User: A lone aromatic residue, a phenylalanine on a strand, sits beside a mostly helical site on the DUF1508 domain-containing protein from Flavobacterium. I have that target and an 89-residue minibinder.

Target: MFYKLFILGVFSIYRSKDGQYRFCFNSRKGKPLFTSSKFELRFECEDAVRVLQEAVGLLTFETTKNSDGSVTLVCQFATFLVKSRKFTTAFRQQKAVDELKRTAAKAEILDFSSALDVFPD

Starting binder: MEEEFEEAAKEFVEFLKSEEFKEYSKKSKNARNLKKLLLNAKTAEEIVGYVLTIFVIFRLPLPEALKFKNSEEAEEFAKILSKYLKKLQ

Folding the sequences together gives this model.
Amino acid sequence: MFYKLFILGVFSIYRSKDGQYRFCFNSRKGKPLFTSSKFELRFECEDAVRVLQEAVGLLTFETTKNSDGSVTLVCQFATFLVKSRKFTTAFRQQKAVDELKRTAAKAEILDFSSALDVFPD
Amino acid sequence: MEEEFEEAAKEFVEFLKSEEFKEYSKKSKNARNLKKLLLNAKTAEEIVGYVLTIFVIFRLPLPEALKFKNSEEAEEFAKILSKYLKKLQ
Repeated sequence: MFYKLFILGVFSIYRSKDGQYRFCFNSRKGKPLFTSSKFELRFECEDAVRVLQEAVGLLTFETTKNSDGSVTLVCQFATFLVKSRKFTTAFRQQKAVDELKRTAAKAEILDFSSALDVFPD
Repeated sequence: MEEEFEEAAKEFVEFLKSEEFKEYSKKSKNARNLKKLLLNAKTAEEIVGYVLTIFVIFRLPLPEALKFKNSEEAEEFAKILSKYLKKLQ
């Protein structure tokens, strides 16, 4: 049995409660770092992941400050939007962007869209 | 690098005029919508995003020249491609 410490993030495709699809980019610890806008078809969602993988070095993020003092990053690219989780420090914000830009191009895509709708929107 | 962008732009526009694209567009709103979005795009980022999306949808091999290293390369390609896109209108 081989253990490999993977420091890569993972894309997850899932179905939200309204029957539409989203992807998220998760840290290696399973935390969703970036979540997409909704897609009507699973195939469209998977295609969007592959577009993001090809263009990850070109992505730019705008910072949005939340009322509680945390920040959310927003990126509009091609036909979709990606939002980060809330961050309380610029350090954690930058680490999440770095992980995306370093690992997304080769990240695996895991499809959970046939599972029960237990994932939050 | 400009010569490679010119060739890639010409080939891409020829694909948009191809029978393959036309036949698919008759049955796919996504393909028609992407072409419309591309022709109306205002920024290099929009143009590149729509181009890459078309490559993905049609399972086209992405030329090495279009694996942009930075935004400056993407801007140069978008400028060149815009020249050829005008000829479609």

How do they meet?

Advisor: That phenylalanine is the target's F77, followed by A78 and T79 in a loop. The helical part presents D47, R50, V51, E54, A55 and L58, and the binder lays its fourth helix across the site. All structures and binding effects here are computed, not measured. Each design is compared with the baseline, the best binder so far, and every substitution is in the binder.

User: Is R59K predicted to bind the target more weakly than the starting baseline, or more strongly?

Advisor: More weakly, the predictions say. The binder's R59, in a loop, forms a salt bridge with target D47, whereas lysine holds no lasting contact. Charge alone seems insufficient: arginine's reach and broad guanidinium group probably matter.

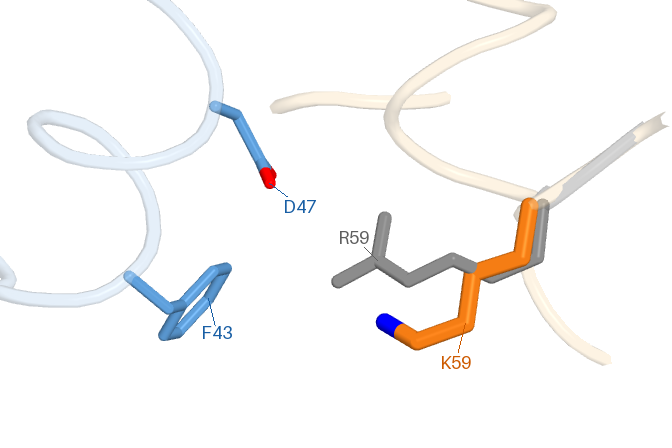
R59K near target F43 and D47, with the old side chain gray, the new one orange and target residues blue. Only one of the repeated predictions is pictured each time, with dashes for its possible hydrogen bonds; the description keeps to bonds found in a majority of the models.

User: True or false: relative to the baseline, E45K+R59Y is expected to favor binding.

Advisor: False; it is predicted to disfavor binding heavily. On the fourth helix, K45 keeps the glutamate's contact with target F77 and adds hydrogen bonds to target T60 and the Q76 backbone. Tyrosine, however, gives up the D47 salt bridge. That loss is a plausible cause, though the substitutions are not separated.

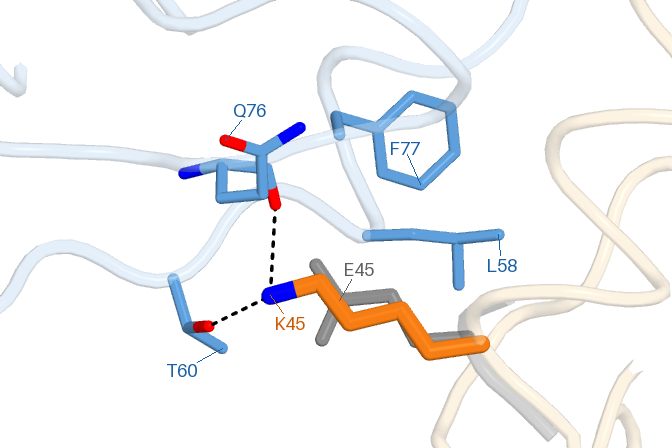
E45K with target L58, T60, Q76 and F77.

User: Good or bad for predicted binding: V56N?

Advisor: Very bad, as modelled. V56, on the fourth helix, nestles against target D47, R50 and V51, and with asparagine the binder cannot be placed reliably. Despite the nearby charges, this spot appears to want a nonpolar group against V51 and the carbon stems of its neighbors.

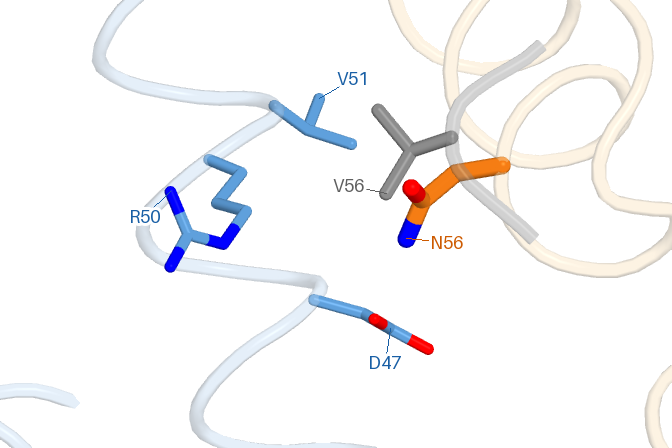
V56N with target D47, R50 and V51.

User: Does V48I weaken or strengthen the computed binding?

Advisor: It is expected to weaken it. Valine and isoleucine at this fourth-helix position both just graze target L58, so the contacts do not explain the drop.

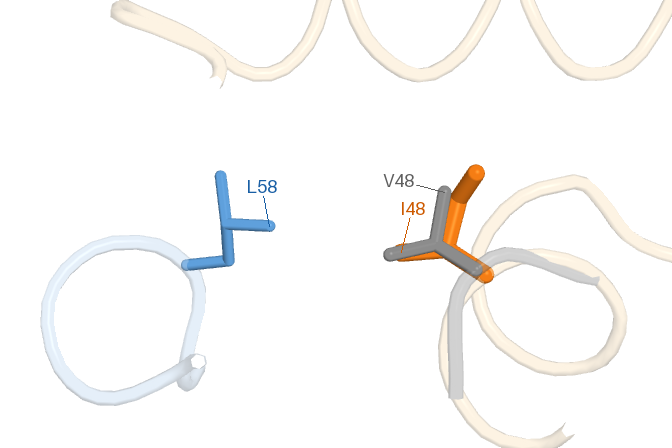
V48I with target L58.

User: True or false: Y50S would improve on the baseline.

Advisor: False; predicted binding falls sharply. The binder's Y50 rests against target A78 and T79, and the serine design finds no dependable binding position. Serine is presumably too small to replace the ring's broad surface.

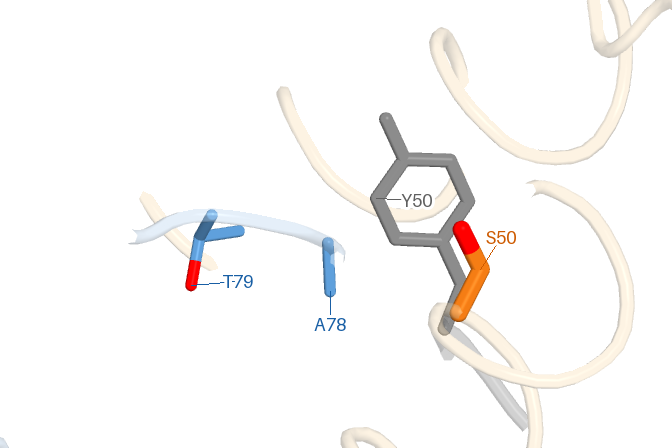
Y50S with target A78 and T79.

User: Is F68W good or bad for modelled binding?

Advisor: Bad, by the computation. The binder's loop residue F68 leans on target L58, and so does tryptophan. The larger ring may fit less comfortably, but the contacts show no cause.

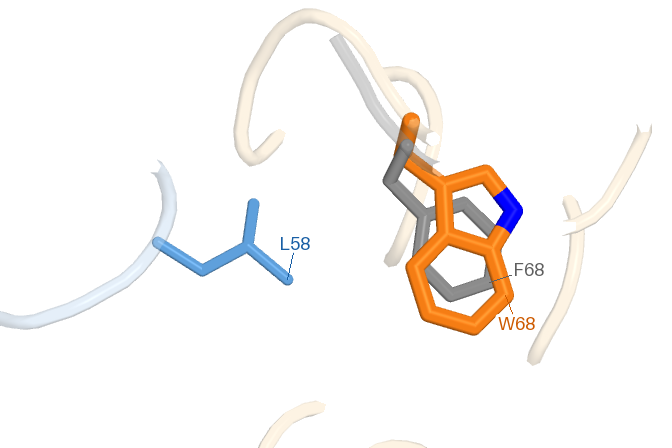
F68W with target L58.

User: Is the Y50V design predicted to bind more weakly or more strongly?

Advisor: Much more weakly, as modelled. Valine does not maintain tyrosine's contacts with target A78 and T79, and the binder shifts. Its Y24, S28 and I57 pick up target F43, E44 and D47, respectively, but its V56 leaves D47 and its F68 and A74 leave L58. A small hydrophobic side chain seems unable to anchor the arrangement.

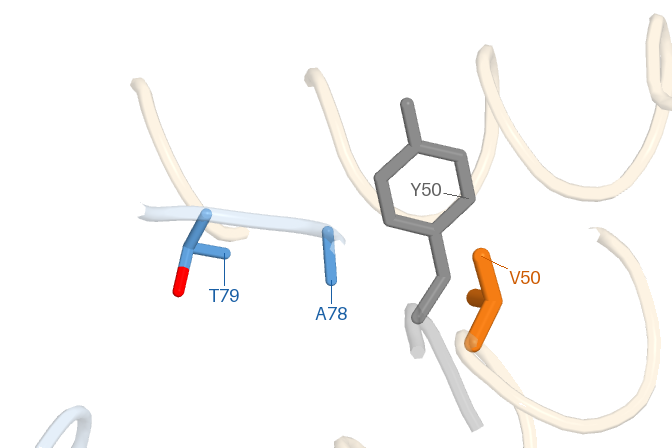
Y50V with target A78 and T79.

User: True or false: Y50K+I57T is predicted to favor binding.

Advisor: False; the modelled loss is large. Y50's contact with target A78 and T79 is at stake again, along with the faint touch of binder I57 on target D47, and no trustworthy complex emerges. Losing the ring could suffice, given the serine and valine designs, but threonine's share is unknown.

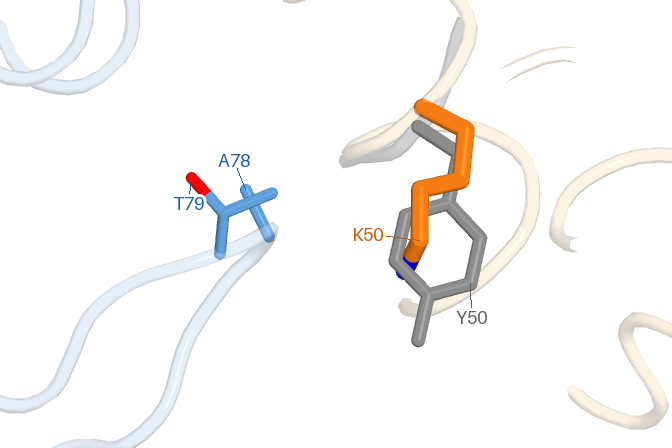
Y50K with target A78 and T79.

User: Good or bad for computed binding: V48L?

Advisor: Very bad, according to the prediction. V48 only brushes target L58, yet leucine leaves the binder's placement uncertain. Since isoleucine also fares worse, this position may lack room for anything larger than valine.

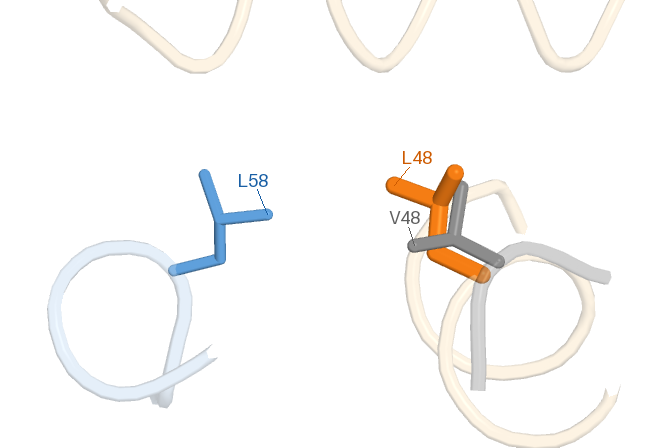
V48L with target L58.

User: Is predicted binding weaker or stronger than the baseline's with G49V+N70V?

Advisor: Far weaker is the expectation. G49, on the fourth helix, lies lightly against target V51, F77 and A78, and valine there presses on F77. Loop position 70 skims target L58 either way. Binder L37 gains target A78, while binder E45 trades F77 for target L59 and the T60 backbone, and Y50 loses T79. A side chain at 49 may disrupt a close fit, although N70V could contribute.

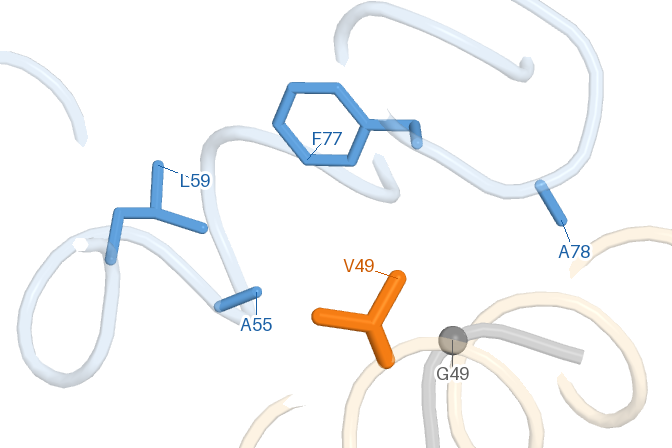
G49V with target A55, L59, F77 and A78.

User: True or false: L52I is expected to favor binding.

Advisor: True, in the predictions. On the fourth helix, leucine contacts target A55, whereas isoleucine settles against target V51 and E54. Branching nearer the backbone probably suits that stretch of the target helix better. L52I is carried forward into the baseline.

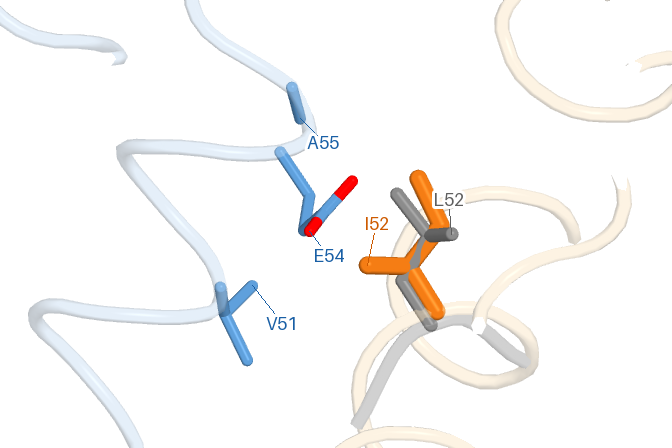
L52I with target V51, E54 and A55.

User: Is E45L+S71Q good or bad for predicted binding?

Advisor: Good, as computed. E45 lies against target F77, while leucine makes only glancing contact with F77 and target L58. On the fifth helix, S71 grazes L58, and glutamine also reaches lightly to target T60. Removing a charge beside hydrophobic residues may help, but these faint contacts do not settle the cause, and neither substitution can be credited alone. Both join L52I in the baseline.

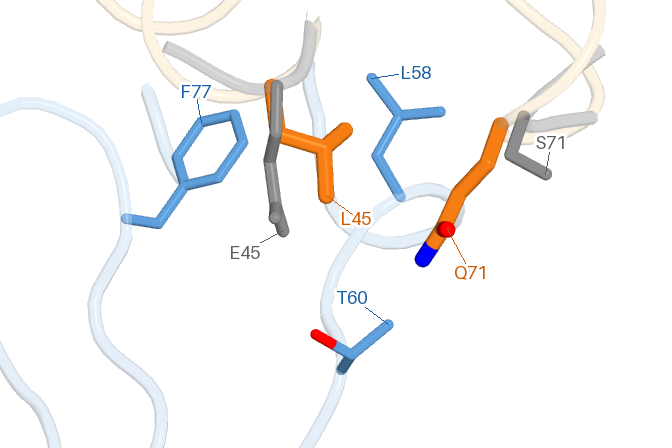
E45L+S71Q with target L58, T60 and F77.

User: Is N30T+T53S expected to bind more weakly than this baseline, or more strongly?

Advisor: Probably neither; the predictions are roughly equal. N30, on the third helix, hydrogen-bonds to target E44 in the starting design but has no stable partner in this baseline, and threonine merely brushes E44. On the fourth helix, serine exchanges T53's firm contact with target V51 for light ones with V51 and A78. Threonine's methyl group may be dispensable there. The baseline stays.

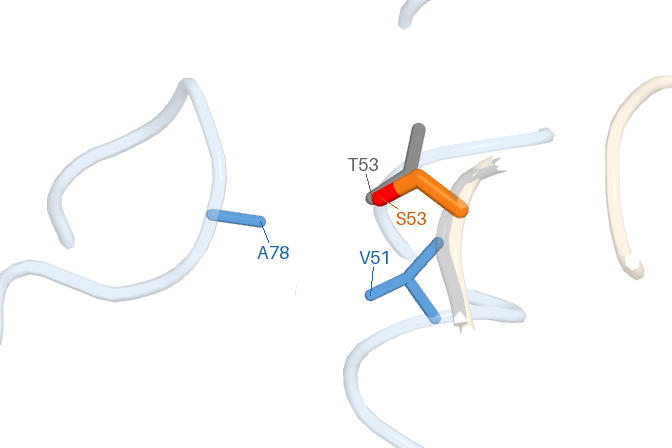
T53S with target V51 and A78.

User: True or false: I52V would favor binding, as modelled.

Advisor: False; it is expected to disfavor binding. Valine meets the same target residues as isoleucine, V51 and E54, but is one carbon shorter and likely fills the space less fully. Taken with leucine, this suggests that both size and branching count.

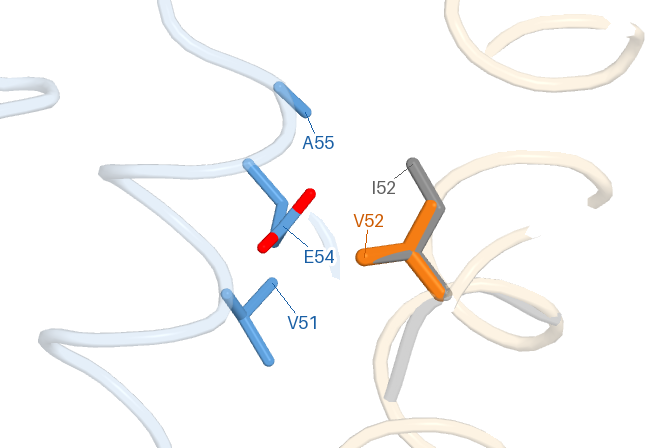
I52V with target V51, E54 and A55.

User: Good or bad for predicted binding: K22E+N30T?

Advisor: Neither, as far as the modelling can tell. Position 22, on the binder's second helix, has no persistent target contact with either charge, and T30 again adds only a faint touch on target E44. Both seem peripheral, and neither is kept.

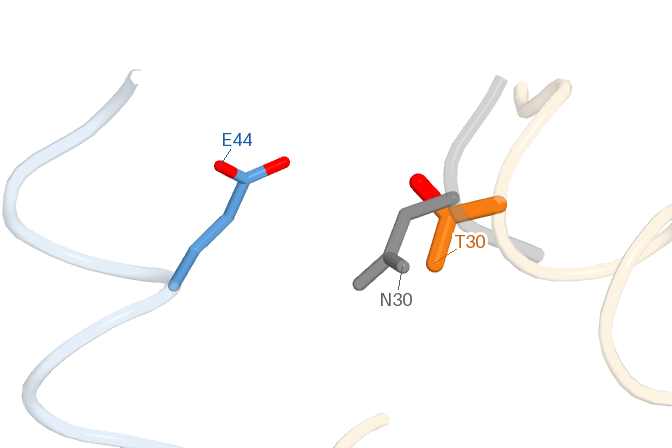
N30T with target E44.

User: Would T53V+L62A weaken or strengthen the computed binding?

Advisor: It is predicted to weaken it greatly. Valine preserves T53's contact with target V51, but in the binder's loop, alanine scarcely reaches target E54, which L62 lies firmly against. New contacts, binder L45 on target L58 and a salt bridge from binder K67 to E54, do not compensate. Losing leucine's bulk is the likelier cause, though T53V is not cleared.

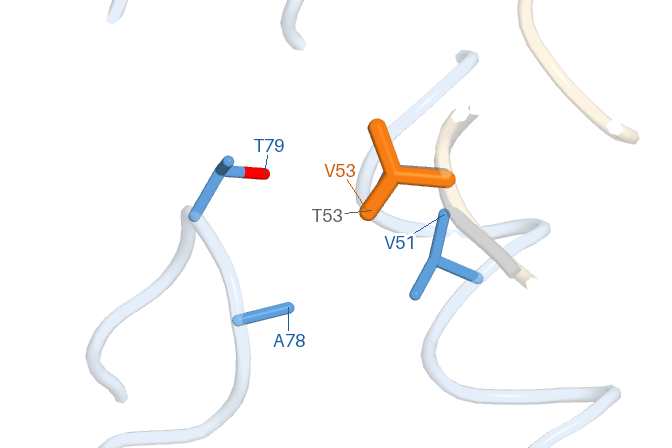
T53V with target V51, A78 and T79.

User: Which design comes out best overall?

Advisor: The one carrying E45L+L52I+S71Q. Its predicted binding is far better than the starting design's, and its interface is modelled with confidence.

Final binder: MEEEFEEAAKEFVEFLKSEEFKEYSKKSKNARNLKKLLLNAKTALEIVGYVITIFVIFRLPLPEALKFKNQEEAEEFAKILSKYLKKLQ

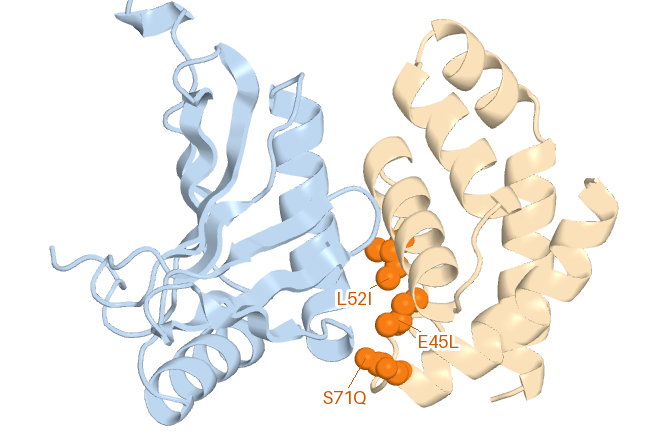
The whole final complex, with the target pale blue, the binder pale orange and side chains that differ from the start as orange spheres.

User: So what does this target want from a binder?

Advisor: The predictions favor closely fitted, largely nonpolar side chains along with a well-placed salt bridge. On the binder's fourth helix, that means tyrosine's ring at 50 against target A78 and T79, isoleucine at 52 against V51 and E54, and valine at 56 against D47, R50 and V51. Position 53, also on target V51, appears to accept threonine or serine.

Beyond that helix, they favor binder R59 paired with target D47, a full-sized leucine at 62 against target E54, and binder F68 and A74 against target L58. Binder L45 and Q71 are favored as a pair, while positions 22 and 30 look tolerant.

The predictions argue against shrinking Y50 or I52, making V56 polar, replacing R59 even with lysine, and enlarging V48 or F68. Adding bulk at G49 and trimming L62 also look risky, though each appears only alongside another substitution.